Sequence variants of a nanobody against an S9 peptidase

The target is a Bacillota protein containing a peptidase S9 prolyl oligopeptidase catalytic domain: MGWSVFQYENNFISTTREEANGIPFLKFRPKGYEGALPTVIFYHGWHSSKEFIRFNAMTIATFGYQIIVPDALHHGERDVIDYDNPGTIEKYLWKIILQSIRESRQFIDTIVNHHEADATRLGIMGSSMGAITAGGILVENPDVKCLIGLNGTFAWQEAIKRKYMPEPSEVDKELIRCYDPLNNRDKIKEKAILILHGVGDTSVPIETQRLFYNEVRPLYIKKPSNIQLIEVSNINHKITMGMMEDAVTWLKEHL

The starting binder is a nanobody of 119 residues: QVQLVESGGGVVQPGRSLRLSCAASGFYFFWSYMGWYRQAPGKQRELVAYISSSGSEIRYADSVKGRFTISRDNSKNTMYLQMNSLKPEDTAVYYCARKYRNSDRADYWGQGTQVTVSS

Modelled complex:
Amino acid sequence: MGWSVFQYENNFISTTREEANGIPFLKFRPKGYEGALPTVIFYHGWHSSKEFIRFNAMTIATFGYQIIVPDALHHGERDVIDYDNPGTIEKYLWKIILQSIRESRQFIDTIVNHHEADATRLGIMGSSMGAITAGGILVENPDVKCLIGLNGTFAWQEAIKRKYMPEPSEVDKELIRCYDPLNNRDKIKEKAILILHGVGDTSVPIETQRLFYNEVRPLYIKKPSNIQLIEVSNINHKITMGMMEDAVTWLKEHL
Amino acid sequence: QVQLVESGGGVVQPGRSLRLSCAASGFYFFWSYMGWYRQAPGKQRELVAYISSSGSEIRYADSVKGRFTISRDNSKNTMYLQMNSLKPEDTAVYYCARKYRNSDRADYWGQGTQVTVSS
């Protein structure tokens, strides 16, 4: 059990395991603060869990943010599946993403009503699968102010066309079209969107985030600085400390 | 429909080189571990080399280490095996396959390409 919160006790950040509507999550909160805090929900990637990104969450929390890290379906405490089987990602990736979007309204309501989140200062972020998820959650949840995507894609249908993402089932194709952030420009064009991406990423190639940025940036007429793409040279599919600095800077400016 | 199509096999003299190609379609190549396997007459099929989805993890059988090089081009959905300093004991049908991450198992196989090394 090398990922226990007891092994990494922090004098400044409270970490608790919570559950909402059957969704297990970790809650990271600055110690000594009472009342509502600006809150970021941080979605993990494929074959990961809420525990695997705890240091990234703790880092952000040290700057005055509550960080909520839920388990995605079939990850962590939620009916894990056989990740060794190469067909598993093709069968489950989109279903897991869509499930997180489907459950997001009720989950966010619970966080606001029962976990001392400031409803006017809500952000969503994610890495890899979690970044793709966060993009769709932004589309579904108009009260979210800020999106941070790490090594993901916000042009879903194009990523599928380019074979960067697996082909969805026929049943899921319409939902994917509906929630594709690139297809929802009018809903997202005033939101603060930060895109962080390794240029050498061979798991989720950067090209569809470049496409999204180029298509959406012209709509930011009044506040062009509310969308930014930061390309990280010589980095594959990884979160760097520099990306965490950029994320915190973004949150301080926009959340 | 999944397809894995090997090419580049042939008959060569010992010490020569061959390059095998595997064209993949019908599955999510970008996140797939891929492997080259071979089966000599009368022998069980064995893993020769594998490569992770990003290319960051590569492993070789001891019998080919230093002589064979596996690579992939994700933009072309293609995997390669450069076989240098070929020996008669490399004679086999070579298969490309989609490999399980944590074992030598595979779930999709090509039809194979014959490599024959003889004087």

Numbering runs sequentially along each chain, without an antibody scheme. At the site, the nanobody's CDR1 loop sets Tyr28, Phe30 and Trp31 against a patch formed by the target's helical Ile89 and Glu90 and its loop residues Tyr164, Met165, Pro166 and Pro205. CDR3 lies along target Asp84, Asn85 and Pro86 and also reaches Glu90. All structures here are computed, and each mutation's effect is inferred from the predicted interface rather than measured.

1. The first candidate has threonine in place of Tyr28, and the predicted outcome for binding is a decline. The tyrosine rests against target Ile89, Glu90 and the stretch from Tyr164 to Pro166, and hydrogen-bonds to the Tyr164 backbone. The candidate cannot be placed reliably, but a short threonine presumably leaves much of that surface uncovered. The starting design remains the current lead.

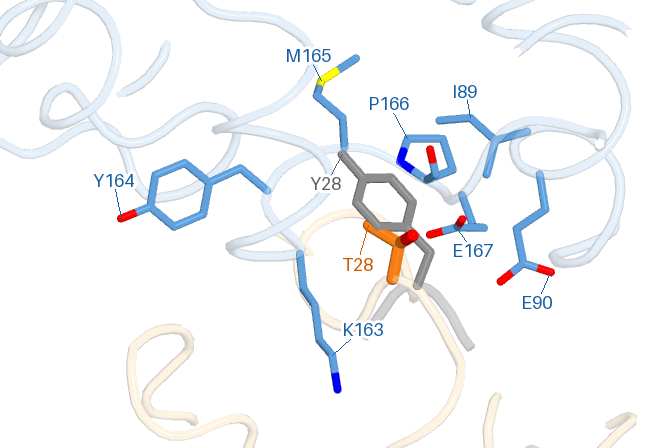
Threonine (orange) in place of binder Tyr28 (gray), with target residues including Ile89, Glu90 and Tyr164 in blue. These views use one predicted model apiece and draw its polar contacts as dashes; the text follows the consensus of the predictions, so the two can differ.

2. With arginine in place of Tyr28, the prediction is a loss of affinity. No dependable binding geometry emerges. Arginine is long enough to cross the patch, but a flexible, charged chain may be a poor substitute for a ring between target Ile89 and Pro166.

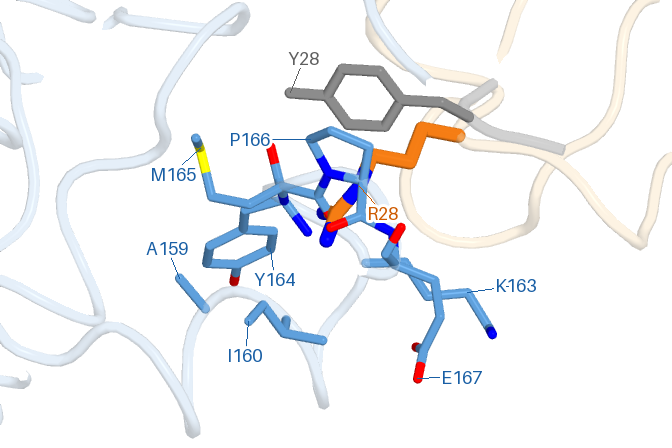
Arginine in place of binder Tyr28, overlaid on the earlier pose near target Lys163, Tyr164 and Pro166.

3. Modeling suggests that, with phenylalanine in place of Tyr28, valine in place of Tyr100 and leucine in place of Asp107, the binder loses affinity. In the current lead, Tyr100 covers target Asp84 to Pro86, while binder Asp107 only grazes Pro86. Valine may cover that stretch less well, but the candidate's placement is uncertain and no single mutation can be blamed.

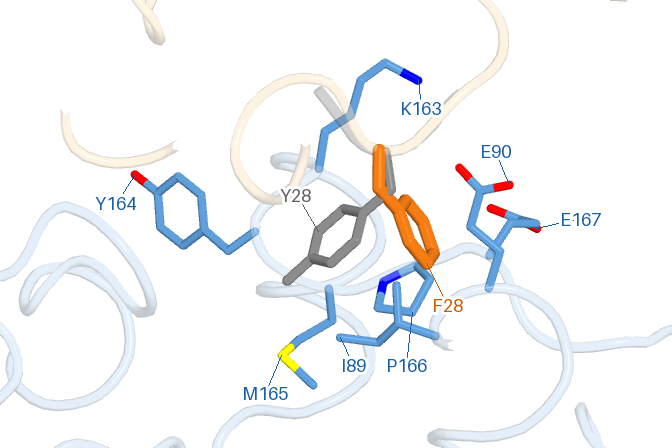
Phenylalanine in place of binder Tyr28, overlaid on the earlier pose near target Ile89, Glu90 and Pro166.

4. The binder receives asparagine in place of Phe30, glycine in place of Tyr100 and tyrosine in place of Arg101, and binding is expected to decline. Phe30 ordinarily leans on target Tyr164 and Pro205, and the backbone of binder Arg101 hydrogen-bonds to target Asp84. The new contacts are unresolved. Removing the rings at positions 30 and 100 plausibly costs packing in both loops, and glycine may also loosen CDR3.

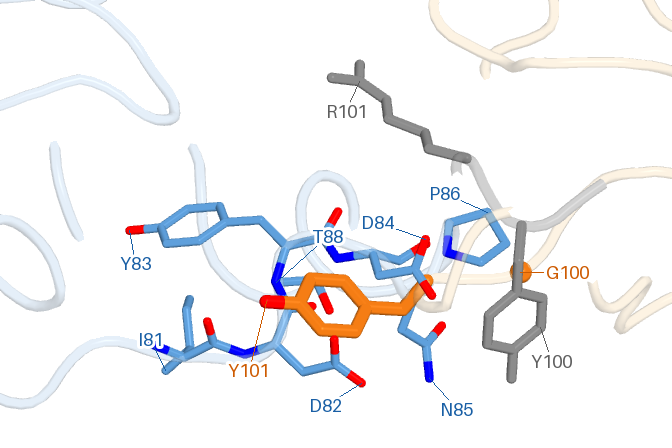
Tyrosine and glycine in place of binder Arg101 and Tyr100, overlaid on the earlier pose beside target Asp84 to Pro86.

5. For isoleucine in place of Arg98, the predicted outcome is a loss of affinity. This CDR3 arginine lies against target Pro86 and forms a salt bridge with target Glu90. Isoleucine cannot pair with a carboxylate, which may be why the candidate finds no convincing fit.

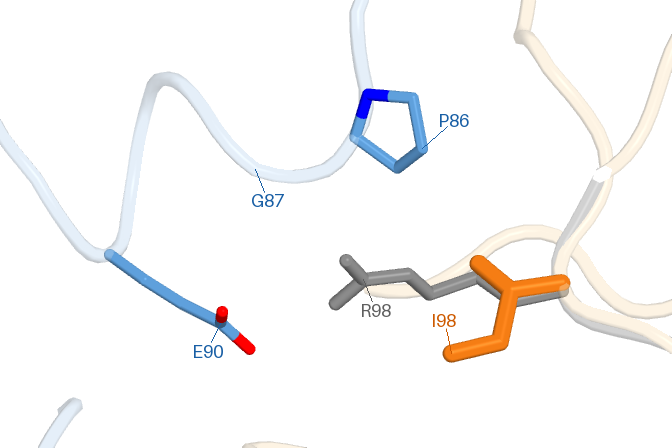
Isoleucine in place of binder Arg98, overlaid on the earlier pose with target Pro86, Gly87 and Glu90.

6. Modeling suggests that, with phenylalanine in place of Tyr28 as the only mutation, the binder gains affinity. The ring keeps the same packing partners, and the backbone still bonds to target Glu90. The hydroxyl's bond to target Tyr164 disappears, while binder Trp31 gains contact with target Trp46 and Val204. The hydroxyl thus seems dispensable, and its removal may let CDR1 settle more closely. This also suggests that candidate 3 suffered from its CDR3 mutations. The Phe28 candidate becomes the current lead.

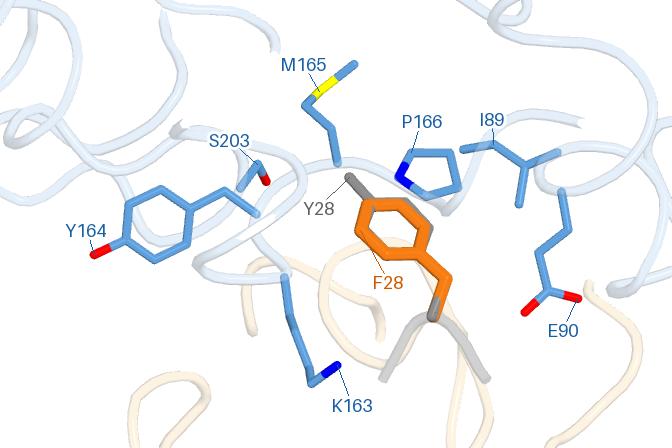
Phenylalanine in place of binder Tyr28, with target Ile89, Glu90, Tyr164 and Ser203.

7. The next mutation is valine in place of Arg98, and the predicted outcome is a steep decline in binding. There is no trustworthy pose to inspect. Like isoleucine, valine is branched and uncharged, so the missing salt bridge to target Glu90 is again a likely cause.

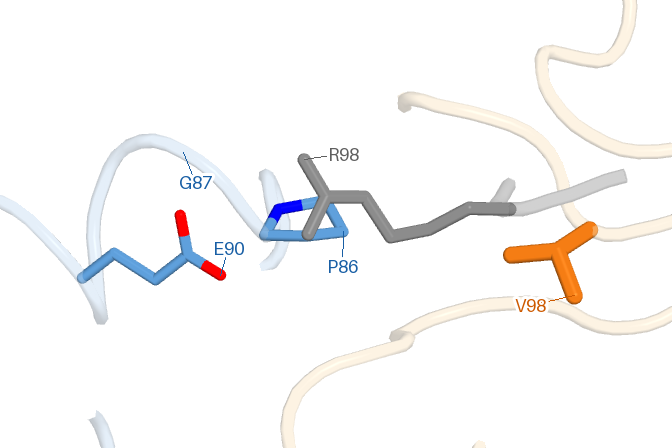
Valine in place of binder Arg98, beside target Pro86, Gly87 and Glu90.

8. With histidine in place of Phe28, the prediction is a large loss of affinity. Phenylalanine offers a nonpolar face to target Ile89, Met165 and Pro166. Histidine's smaller, more polar ring probably suits them less well, although its own contacts cannot be assigned.

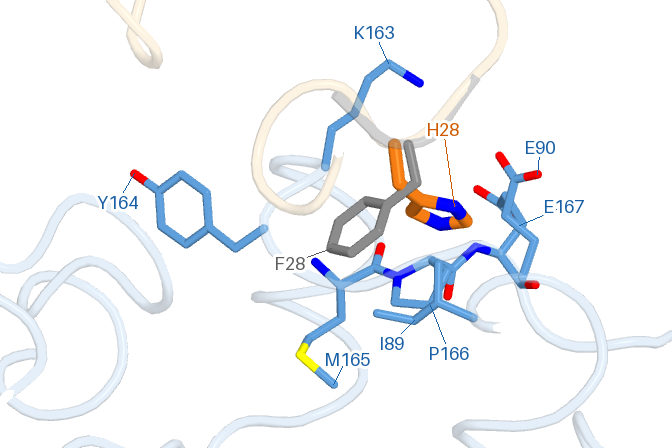
Histidine in place of binder Phe28, overlaid on the earlier pose near target Ile89, Met165 and Pro166.

9. Modeling suggests that, with glutamate in place of Phe30, the binder loses much of its affinity. In the current lead this ring touches target Lys163, Tyr164 and Pro205, whereas the candidate has no well-defined position. Despite the nearby lysine, pressing a carboxylate against tyrosine and proline may cost both hydration and packing.

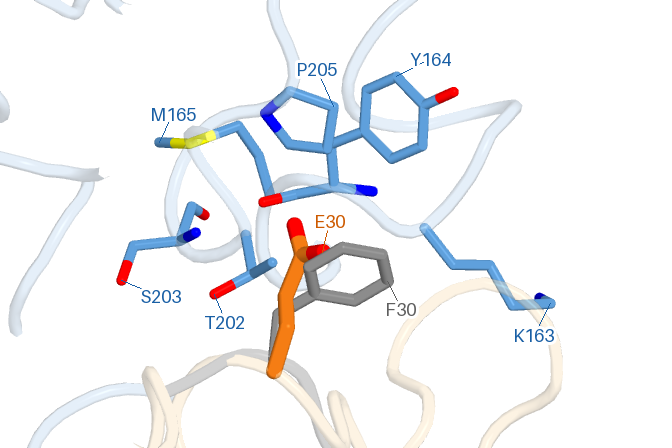
Glutamate in place of binder Phe30, overlaid on the earlier pose near target Lys163, Tyr164 and Pro205.

10. The binder takes methionine in place of Phe28, phenylalanine in place of Trp31 and asparagine in place of Arg98, and predicted binding falls sharply. Trp31 normally nestles among target Trp46, Ile89, Leu93, Ser203 and Val204, and hydrogen-bonds to the Ser203 backbone. Phenylalanine's side chain cannot make that bond, and asparagine cannot keep the salt bridge. With the pose in doubt and the ring at position 28 also gone, these possible costs cannot be separated.

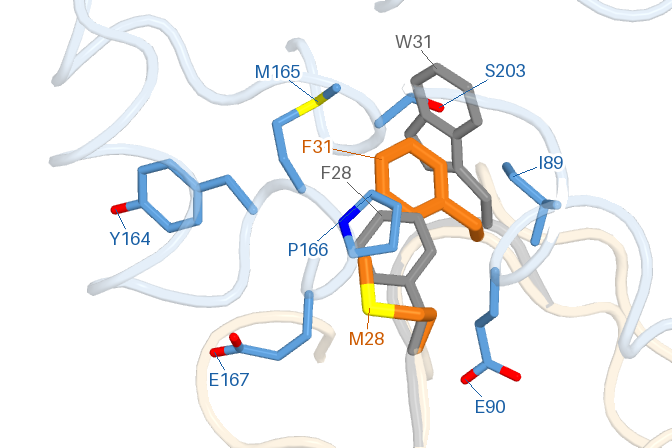
Methionine and phenylalanine in place of binder Phe28 and Trp31, overlaid on the earlier pose near target Ile89, Tyr164 and Ser203.

11. For lysine in place of Phe27, the predicted outcome is a large loss of affinity. This CDR1 phenylalanine only brushes target Glu90, and the candidate cannot be positioned with confidence, so the contacts do not explain the result.

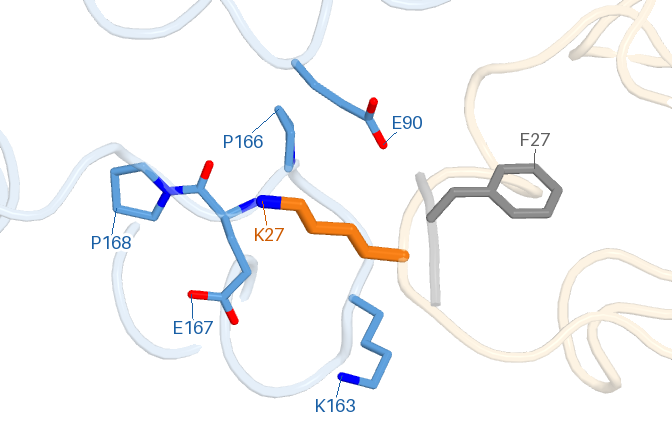
Lysine in place of binder Phe27, overlaid on the earlier pose near target Glu90, Lys163 and Pro166.

12. Modeling suggests that, with isoleucine in place of Phe27, threonine in place of Phe28 and asparagine in place of Phe30, the binder gains a great deal of affinity. Ile27 still only skims target Glu90. Thr28 gives up most of the ring's packing, but keeps touching target Pro166 and now hydrogen-bonds to Glu90 through both side chain and backbone. Asn30 trades its predecessor's partners for target Ser203, bonding to its backbone. Binder Trp31 loses packing against target Ser203 and Val204 but gains a hydrogen bond to the target's Tyr164 backbone, and the binder's framework Asn74 now meets target Thr202.

Thr28 fares worse alone in candidate 1, as does Asn30 in different company in candidate 4. The smaller residues may therefore work jointly, reseating CDR1 so that its polar groups find partners. All three are carried forward in the current lead.

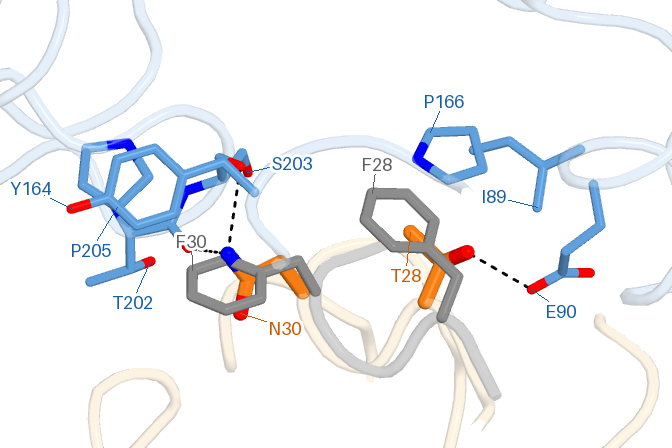
Threonine and asparagine in place of binder Phe28 and Phe30, with target Glu90, Pro166, Thr202 and Ser203.

13. The binder is given tryptophan in place of Arg98, and the expected outcome is a steep decline in binding. The arginine still touches target Pro86 and pairs with Glu90 in the current lead, while the candidate yields no reliable arrangement. Bulk apparently replaces the charge no better than smaller nonpolar side chains do.

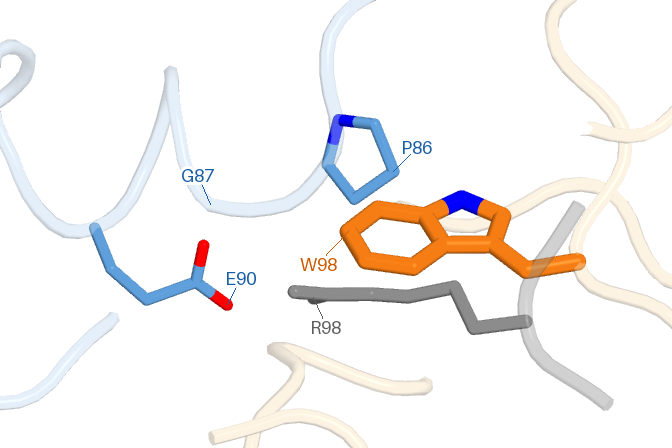
Tryptophan in place of binder Arg98, beside target Pro86, Gly87 and Glu90.

14. With serine in place of Thr28, tryptophan in place of Tyr100 and aspartate in place of Asn102, the prediction is a loss of affinity. Serine keeps the hydrogen bonds to target Glu90 but, lacking threonine's methyl group, no longer touches target Pro166. Trp100 covers the same target residues as the tyrosine. Asp102 still lies against target Asp84, now bringing like charges together, and binder Trp31 loses contact with target Leu93. Repulsion and thinner packing could each contribute.

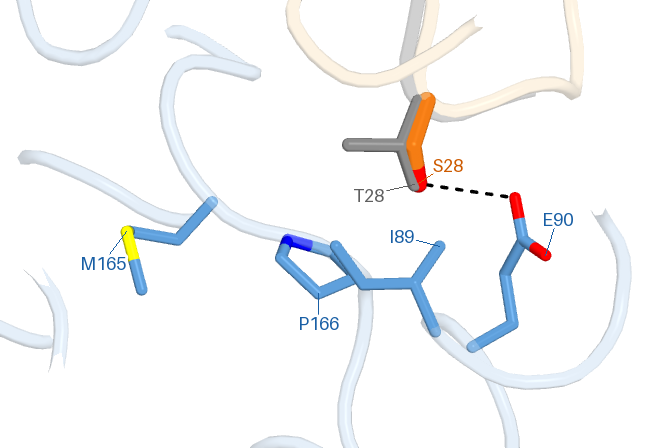
Serine in place of binder Thr28, with target Ile89, Glu90, Met165 and Pro166.

15. Modeling suggests that, with methionine in place of Arg98, glutamine in place of Arg101 and aspartate in place of Asn102, the binder loses much of its affinity. In the current lead, Arg101 rests on target His47 and shares a backbone hydrogen bond with target Asp84. The new contacts are uncertain, but removing two positive charges and adding a negative one probably suits a surface bearing Asp84 and Glu90 poorly.

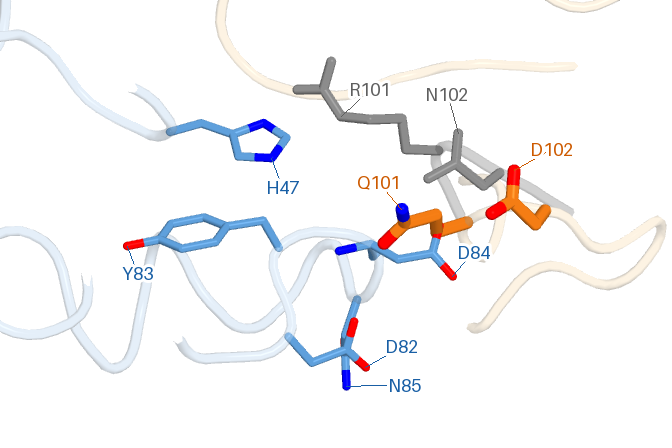
Glutamine and aspartate in place of binder Arg101 and Asn102, overlaid on the earlier pose near target His47 and Asp84.

The best design overall is candidate 12, which differs from the start by carrying Ile27, Thr28 and Asn30: QVQLVESGGGVVQPGRSLRLSCAASGITFNWSYMGWYRQAPGKQRELVAYISSSGSEIRYADSVKGRFTISRDNSKNTMYLQMNSLKPEDTAVYYCARKYRNSDRADYWGQGTQVTVSS

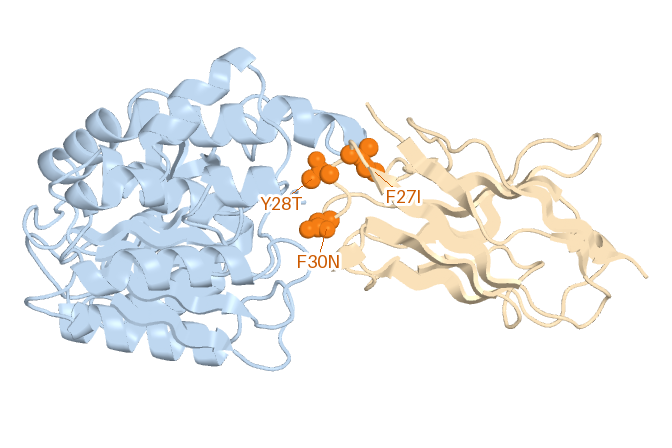
The whole final complex, with the target pale blue, the binder pale orange and side chains that differ from the start as orange spheres.

This design is predicted to bind far better than the start, though its modelled interface is only moderately certain. In CDR1, the predictions favor Ile27, Thr28 and Asn30 as a set, with the small polar side chains bonding to target Glu90 and the target's Ser203 backbone. Binder Trp31 supplies a large ring against target Trp46, Ile89, Leu93 and Met165, and binder Asn74 adds a bond to the target's Thr202 backbone. While binder positions 27 and 30 remain aromatic, phenylalanine is the best residue tried at 28, so the choice there appears to depend on its neighbors.

In CDR3, the predictions favor keeping Arg98 paired with target Glu90, since every candidate replacing it fares worse. Less directly, they support an aromatic residue at binder position 100 over target Asp84 to Pro86, arginine at 101 and a neutral side chain at 102. They disfavor lysine at binder position 27, glutamate at 30 and, on the evidence of combined mutations only, added negative charge beside target Asp84.